A binder to this site on the CRISPR-associated endoribonuclease Cas2 faces a mixed surface: a mostly helical patch where leucines and a tryptophan lie among lysines and glutamates. Burying greasy side chains pays, while stripping water from a charge costs unless a partner replaces it. The binder is an antibody Fv, numbered sequentially along each chain. Every structure and outcome here is computed, with no assay behind it.

Target: MSSKKWYLLSYDIRDPKRLRRAAKAILGRGERVQYSVFRCRLTKVQLEKLLWEMGKFLQEEDSLMVIGLCGSCVRRIEQIGEHVEWPEIEDTFDII

Starting design: VH: QVQLQESGAELVRPGASVKLSCKASGYTSISLGINWVKQRPGQGLEWIGNIHRLFGITNYNQKFKDKATLTVDKSSNTAYIQLSSPTSEDSAVYYCTRTHNDIYYWGQGTTLTVSA VL: DIQLTQSPALMSASPGEKVTMTCSASSSVKSIYWYQQKPRSSPKPWIYLTSNLVSGVPARFSGSGSGTSYSLTISSMEAEDAATYYCQQEDFPSTTFGGGTKLELK

The predicted pose of the binder on its target:
Amino acid sequence: MSSKKWYLLSYDIRDPKRLRRAAKAILGRGERVQYSVFRCRLTKVQLEKLLWEMGKFLQEEDSLMVIGLCGSCVRRIEQIGEHVEWPEIEDTFDII
Amino acid sequence: QVQLQESGAELVRPGASVKLSCKASGYTSISLGINWVKQRPGQGLEWIGNIHRLFGITNYNQKFKDKATLTVDKSSNTAYIQLSSPTSEDSAVYYCTRTHNDIYYWGQGTTLTVSA
Amino acid sequence: DIQLTQSPALMSASPGEKVTMTCSASSSVKSIYWYQQKPRSSPKPWIYLTSNLVSGVPARFSGSGSGTSYSLTISSMEAEDAATYYCQQEDFPSTTFGGGTKLELK
């Protein structure tokens, strides 16, 4: 049974064309939380597909960081300022 | 700029496991996946599977699931294919491929010959 | 699994002739890749994302198509174009190749 997990994705991409392409790919599956930081709720296969798609155009000078988050880790996230809120994450796992 | 260097030609006896390598150079983070493709003499191209460099996640063509094992060494940026219990049907050229700017680049191929 | 059928399997063309070969998919795909392979050589990327020529590919080549039907066209055959051409599609997590079209110089 495939379950979804929260992932934090962060990139450092300097080429404007690749930057737009990366943001578009991630926003199709998640939400922006800071300028180059996104959150996605994905299964392992969905994450693999996203990374496969991004791997087609990312270059050596680019970087992509992917962090898998546990539910308790997400609940402990604190933000300061006017950036996107981290809403309480509802349990999306069904009881098997 | 993207360079895939595959291991040299191999001649093996039936049943002797063999491991072929594919080292990527010039780039360390460009492609998250390495694909392996088989081509028998005078035949077409058959996709064997891929392995994703970041997580070591593998996907196999069902035909090769029990024949091939894909691994990766992240520190040396080298992907491997191991063929179990080789037979004459496994005699072929084995290619690795990876993407750069939406183009799939291919190694030169490694010829594997399994003696009768 | 998406199957690719290339037609014809074998064809001949004289210098200057227009050549068209096809790649048909068993279900809709987003795009097709084309490769040229000559004897004793690895496949060379030729056309990517259906219609874009890889750098160094002569302008006489073109690719087109959508959905389940794709083609590679040579506007005017040259001797060096004699080769086997393969199409490829990808449907994550897997990829599929066509059986190839062998193009011979007549």
């Amino acid at each position: 049974m495939s379950s979804k997990k929260w992932y934090l994705l962060s990139y450092d991409i300097r080429d404007p064309k690749r930057l737009r392409r990366a943001a578009k790919a991630i926003l199709g599956r998640g939400e922006r939380v800071q300028y180059s930081v996104f959150r996605c709720r994905l299964t392992k296969v969905q994450l693999e597909k996203l990374l496969w798609e991004m791997g087609k155009f990312l270059q050596e000078e680019d970087s992509l960081m992917v962090i898998g988050l546990c539910g308790s880790c997400v609940r402990r996230i604190e933000q300061i300022g006017e950036h996107v809120e981290w809403p309480e994450i509802e349990d999306t796992f069904d009881i098997i | 700029q993207v360079q895939l260097q595959e291991s040299g030609a191999e001649l093996v006896r039936p049943g002797a496991s063999v491991k072929l390598s594919c080292k990527a150079s010039g780039y360390t983070s460009i492609s998250l996946g390495i694909n392996w493709v088989k081509q028998r003499p005078g035949q077409g191209l058959e996709w064997i599977g891929n392995i994703h460099r970041l997580f070591g996640i593998t996907n196999y063509n069902q035909k090769f699931k029990d024949k091939a094992t894909l691994t990766v060494d992240k520190s040396s940026n080298t992907a491997y294919i191991q063929l179990s219990s080789p037979t004459s049907e496994d005699s072929a050229v084995y290619y690795c491929t990876r993407t750069h700017n939406d183009i799939y680049y291919w190694g030169q191929g490694t010829t594997l010959t399994v003696s009768a | 699994d998406i199957q690719l059928t290339q037609s014809p399997a074998l064809m001949s063309a004289s210098p200057g002739e227009k050549v068209t070969m096809t790649c048909s998919a068993s279900s809709s795909v987003k795009s097709i890749y084309w490769y040229q392979q000559k004897p004793r050589s690895s496949p060379k990327p030729w056309i990517y994302l259906t219609s874009n020529l890889v750098s160094g590919v002569p302008a006489r080549f073109s690719g087109s198509g959508s959905g389940t039907s794709y083609s590679l066209t040579i506007s005017s055959m040259e001797a060096e174009d004699a080769a086997t051409y393969y199409c490829q599609q990808e449907d994550f997590p897997s990829t599929t190749f066509g059986g190839g079209t062998k193009l011979e110089l007549k």

Each round alters the reference, the best design so far.

## Round 1

What heavy-chain F55W does, basically, is leave predicted binding as it was. In CDR-H2, phenylalanine rests on target L51, and tryptophan also reaches L64. The larger ring fits without evident benefit, so F55 stays.

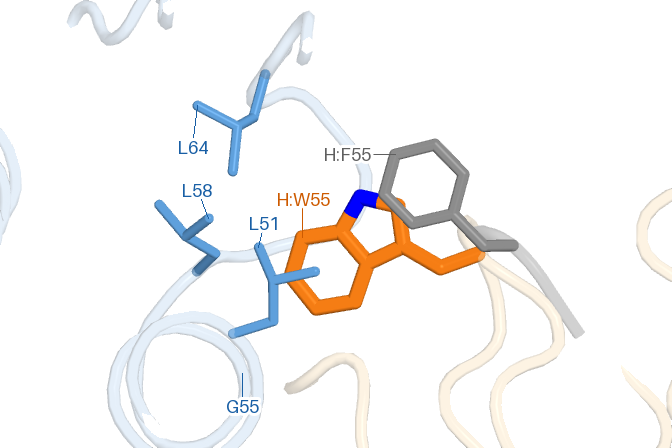
Heavy-chain F55W near target L51 and L64, old binder overlaid on the new pose, with the old side chain gray, the new orange and target residues blue. Only one of the repeated predictions is pictured each time, with dashes for its possible hydrogen bonds; a bond that most other predictions lack is treated as absent in the text.

## Round 2

For heavy-chain S29F+H52F, predicted affinity improves on the reference. In CDR-H1, S29 grazes target Q59 and E60, whereas F29 finds no steady partner. In CDR-H2, F52 lies against target W52, as histidine did. Heavy-chain L54 takes over target L51 as F55 moves to V66, and heavy-chain H100 gains a hydrogen bond to Q59.

Better hydrophobic packing may explain the gain, but neither swap is tested alone. Both enter the reference.

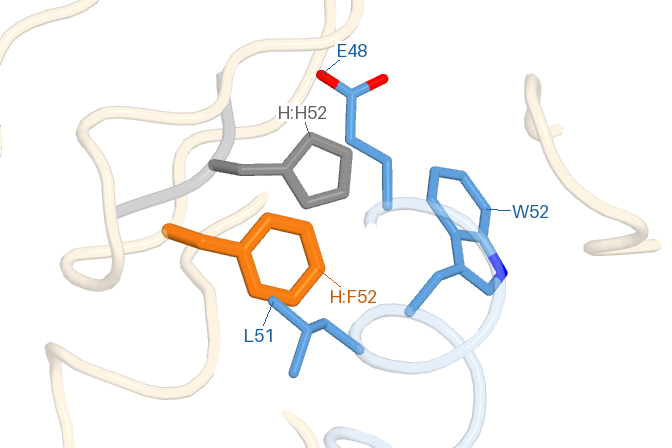
Heavy-chain H52F with target E48, L51 and W52.

## Round 3

With light-chain F92E, the binder is expected to bind far less strongly. This CDR-L3 phenylalanine covers target V45, E48, K49 and W52, while glutamate holds only K49, through a salt bridge. An exposed ion pair probably cannot repay the loss of so much buried surface. F92 stays.

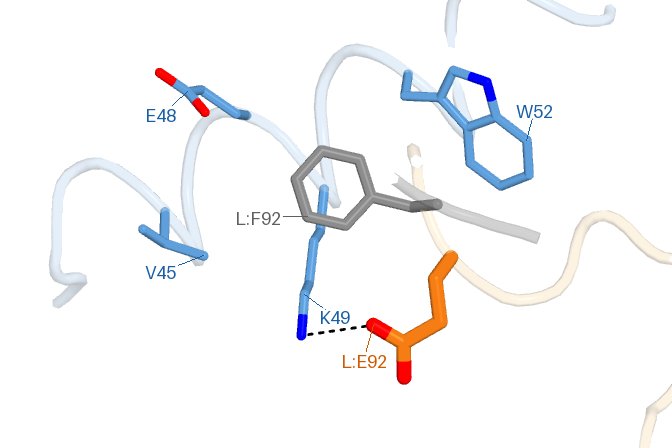
Light-chain F92E with target V45, E48, K49 and W52.

## Round 4

What light-chain S94G does is reduce predicted binding. Serine and glycine alike only brush target W52, and heavy-chain L32 even gains contact with Q59, so the contacts do not explain the decline. Glycine may loosen CDR-L3. The swap is dropped.

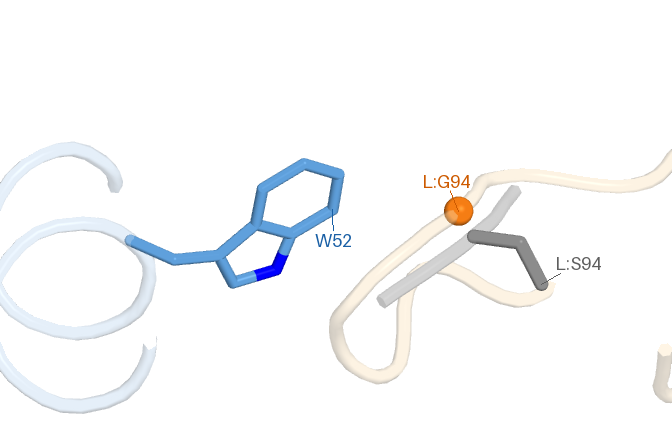
Light-chain S94G beside target W52.

## Round 5

Heavy-chain I57V brings a decline in predicted affinity. Both side chains lean from CDR-H2 onto target E48, whose carbon stem offers nonpolar surface. Valine is one carbon smaller and perhaps covers it less well. I57 stays.

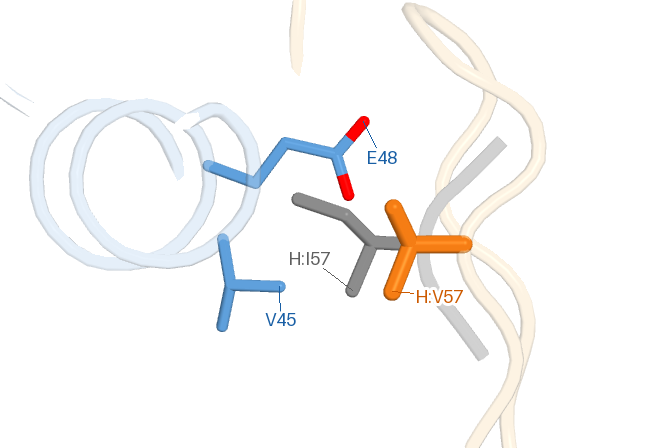
Heavy-chain I57V near target V45 and E48, old binder overlaid on the new pose.

## Round 6

Given heavy-chain G26Y, the binder is predicted to bind less strongly. The CDR-H1 glycine has no steady partner, and tyrosine merely skims target E60. The binder repositions, gaining a backbone hydrogen bond from heavy-chain N101 to target K56 but losing heavy-chain contacts with W52 and L58. The loop may need glycine's backbone freedom, and G26 is kept.

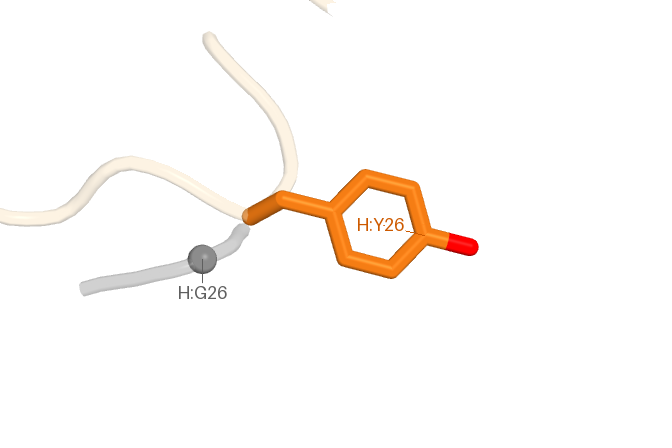
Heavy-chain G26Y, with no target residue close enough to draw.

## Round 7

Heavy-chain N101D + light-chain K30S leaves modelled binding essentially unchanged. In CDR-H3, N101 lightly touches target R18, K56 and Q59, while aspartate hydrogen-bonds to Q59. In CDR-L1, serine gives up lysine's salt bridge to target E53. The effects may cancel, or both may be small. Neither swap is kept.

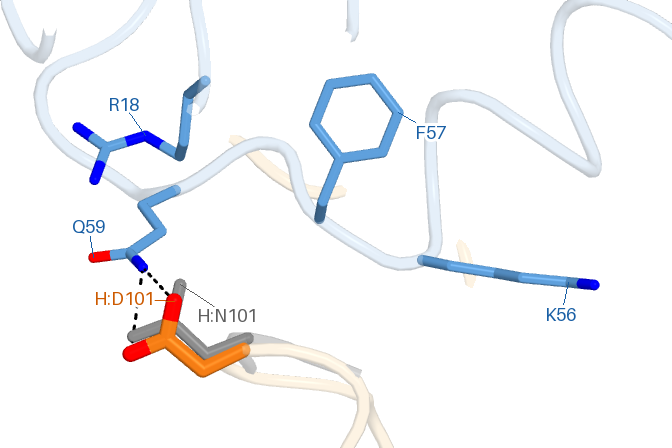
Heavy-chain N101D with target R18, K56 and Q59.

## Round 8

For light-chain F92I, predicted affinity falls below the reference. Isoleucine retains target W52 but lets go of V45, E48 and K49, and the binder settles differently. Hydrophobicity alone seems insufficient: a branched chain lacks the ring's broad, flat face. F92 stays.

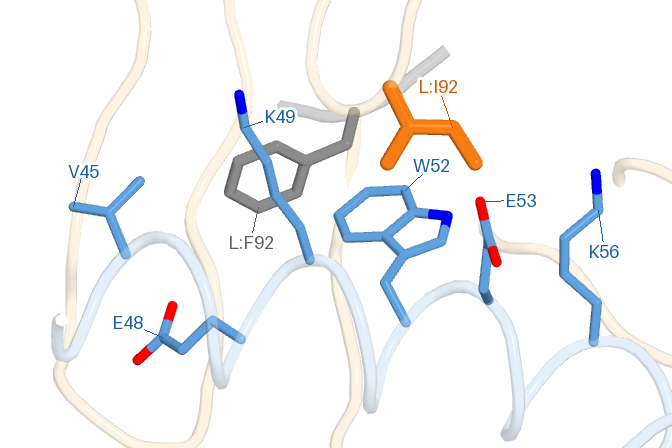
Light-chain F92I with target V45, E48, K49 and W52.

## Round 9

If the binder takes heavy-chain N101Y + light-chain F92V, it is expected to bind far less strongly. Y101 replaces asparagine's light contacts with packing against target Q59 and a backbone hydrogen bond to K56. V92 touches target W52 and E53 but abandons V45, E48 and K49, and the binder moves. Losing the ring plausibly hurts again, though the blame cannot be divided. Both swaps are discarded.

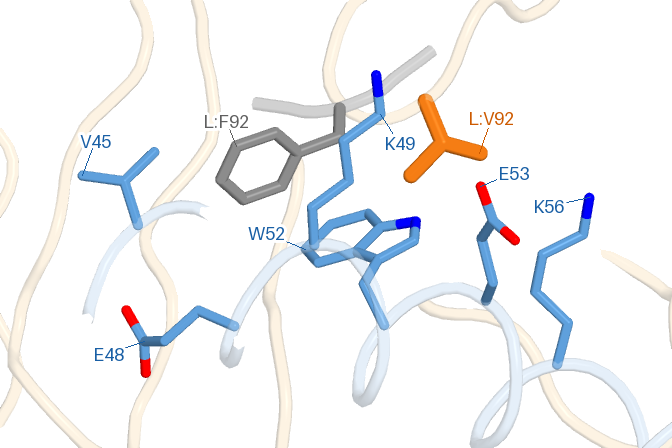
Light-chain F92V with target V45, E48, K49, W52 and E53.

## Round 10

What heavy-chain I57N does is weaken predicted binding. Asparagine hydrogen-bonds to target E48, where isoleucine gave nonpolar cover. In the altered pose, heavy-chain F29 reaches target G55 and L58, while other heavy-chain contacts with W52 and L58 disappear. Taken with valine, this suggests that position 57 needs isoleucine's nonpolar bulk, so it stays.

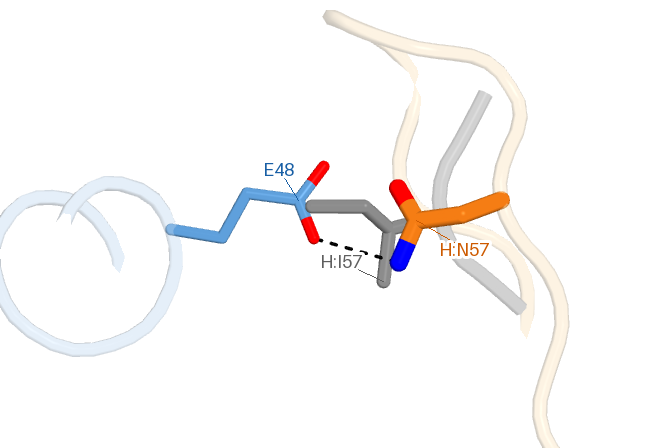
Heavy-chain I57N beside target E48, old binder overlaid on the new pose.

## Round 11

With light-chain F92Y, predicted affinity shows no real departure from the reference. Tyrosine preserves the coverage of target V45, E48, K49 and W52 and adds a hydrogen bond to E48. The ring appears to be what matters, with the new bond perhaps only replacing one to water. F92 remains.

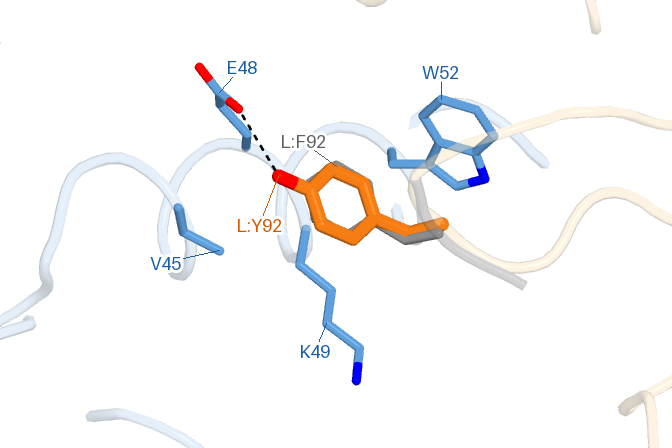
Light-chain F92Y with target V45, E48, K49 and W52.

## Round 12

Carrying light-chain P93E, the binder is predicted to bind more strongly. Proline only grazes target W52, while glutamate forms a salt bridge with K49. Unlike F92E, this supplies the charge without sacrificing the neighboring ring.

The binder also reseats: heavy-chain Y27 meets target Q59, and F29 settles against L51 and G55. Heavy-chain W47 and N50 leave target W52, and L32 leaves L58. These losses also accompany the declines in rounds 6 and 10, so they are poor guides by themselves. The gain may reflect both the ion pair and the new packing. E93 joins the reference.

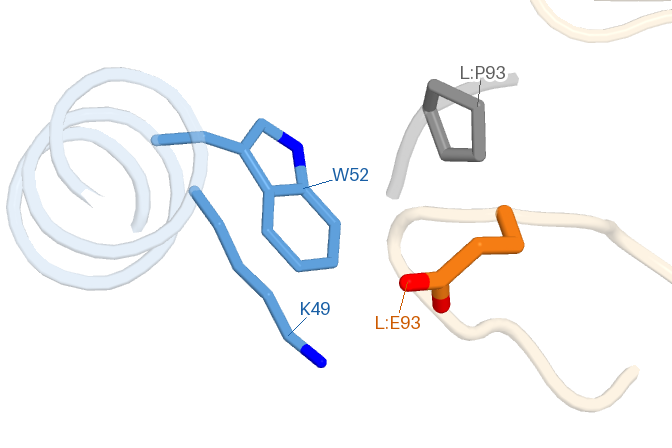
Light-chain P93E with target K49 and W52.

## Round 13

What heavy-chain Y27L + light-chain F92Y does is lower predicted binding. Y27 lies along target Q59 and E60, whereas leucine just reaches E60, and nearby heavy-chain F29 loses target L51 and L64. Y92 covers target E48, K49 and W52, as phenylalanine now does. Suspicion falls on Y27L, although F92Y was neutral only in an earlier reference. Neither is kept.

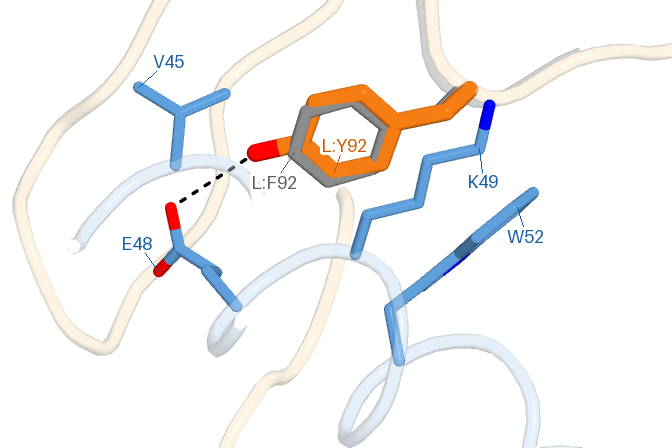
Light-chain F92Y with target V45, E48, K49 and W52.

## Round 14

For heavy-chain F29Q+F52I, predicted affinity drops steeply. F29 now occupies a hydrophobic patch of target L51, G55, L58 and L64, where polar glutamine finds no steady hold. I52 keeps target E48 but loses the ring's contact with W52. Heavy-chain S31 also loses its hydrogen bonds to E48.

Heavy-chain I30 and L32 move onto the vacated patch, apparently without compensating. Either swap could dominate, and both rings stay.

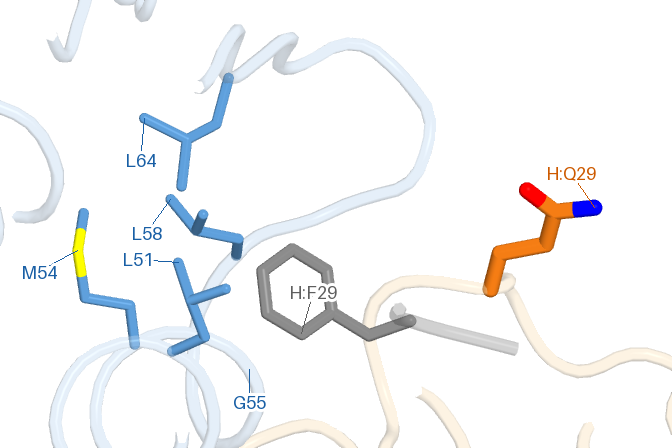
Heavy-chain F29Q with target L51, G55, L58 and L64.

## Round 15

With heavy-chain H100Q, the binder is expected to bind about as strongly. The CDR-H3 histidine skirts target K56, L58 and Q59, and glutamine brushes only K56. Such marginal contact probably contributes little. The reference is unchanged.

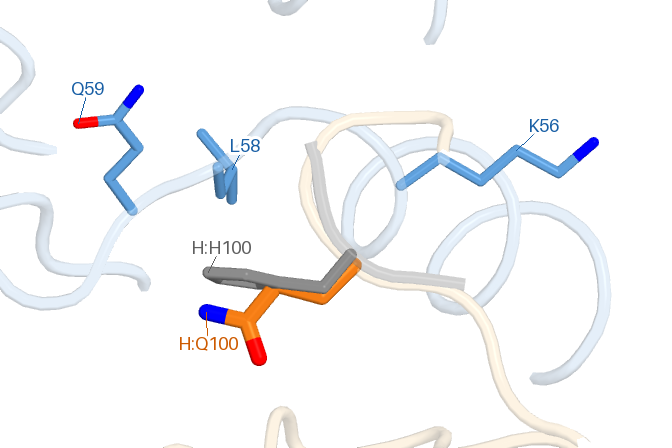
Heavy-chain H100Q with target K56, L58 and Q59.

## Round 16

What light-chain D91S does, basically, is leave predicted binding intact. Serine gives up aspartate's salt bridge to target K49 and only glances off W52. Light-chain E93 also pairs with K49 in the reference, which may make the aspartate redundant. D91 is retained.

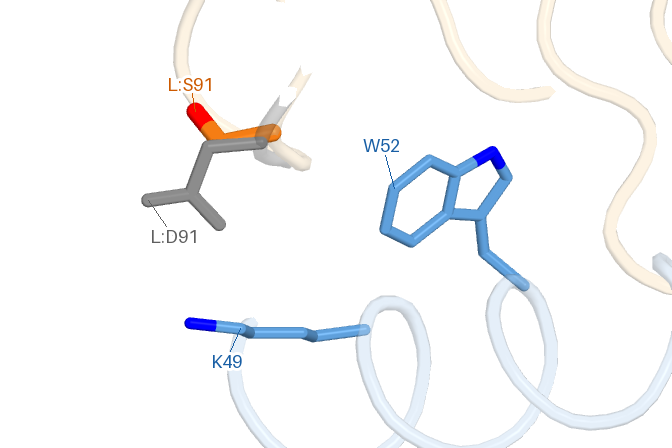
Light-chain D91S with target K49 and W52.

## What the predictions favor

The best design is that of round 12, combining heavy-chain S29F+H52F with light-chain P93E. It is predicted to bind far better than the start, with moderate confidence in the modelled interface.

Final design: VH: QVQLQESGAELVRPGASVKLSCKASGYTFISLGINWVKQRPGQGLEWIGNIFRLFGITNYNQKFKDKATLTVDKSSNTAYIQLSSPTSEDSAVYYCTRTHNDIYYWGQGTTLTVSA VL: DIQLTQSPALMSASPGEKVTMTCSASSSVKSIYWYQQKPRSSPKPWIYLTSNLVSGVPARFSGSGSGTSYSLTISSMEAEDAATYYCQQEDFESTTFGGGTKLELK

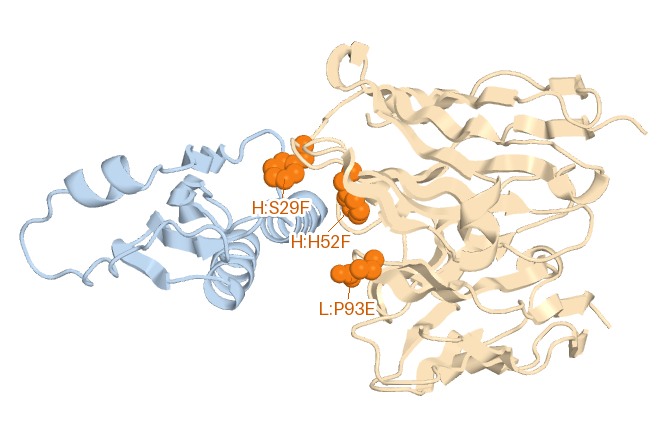
The final complex, target pale blue and binder pale orange, with side chains that differ from the start as orange spheres.

The predictions favor aromatic cover of this helical face. Light-chain 92 needs phenylalanine or tyrosine over target E48, K49 and W52. Heavy-chain F29 fills the patch around target L51 and L58, F52 meets W52, and Y27 lies along Q59 and E60, although these rings are never tested singly. Heavy-chain 57 prefers isoleucine against target E48.

Acidic side chains meet the surrounding positive charges: light-chain E93 pairs with target K49, light-chain E90 with K56, and heavy-chain D102 with R21. Of these, only E93 is tested. Heavy-chain S31 and N101 add hydrogen bonds, while heavy-chain 100 and light-chain 91 tolerate the polar replacements tried.

The predictions argue against trading nonpolar cover for a polar bond, shrinking the side chains that provide it, putting tyrosine at heavy-chain 26, or putting glycine at light-chain 94. They favor adding a charge partner beside the aromatic contacts while leaving the rings in place.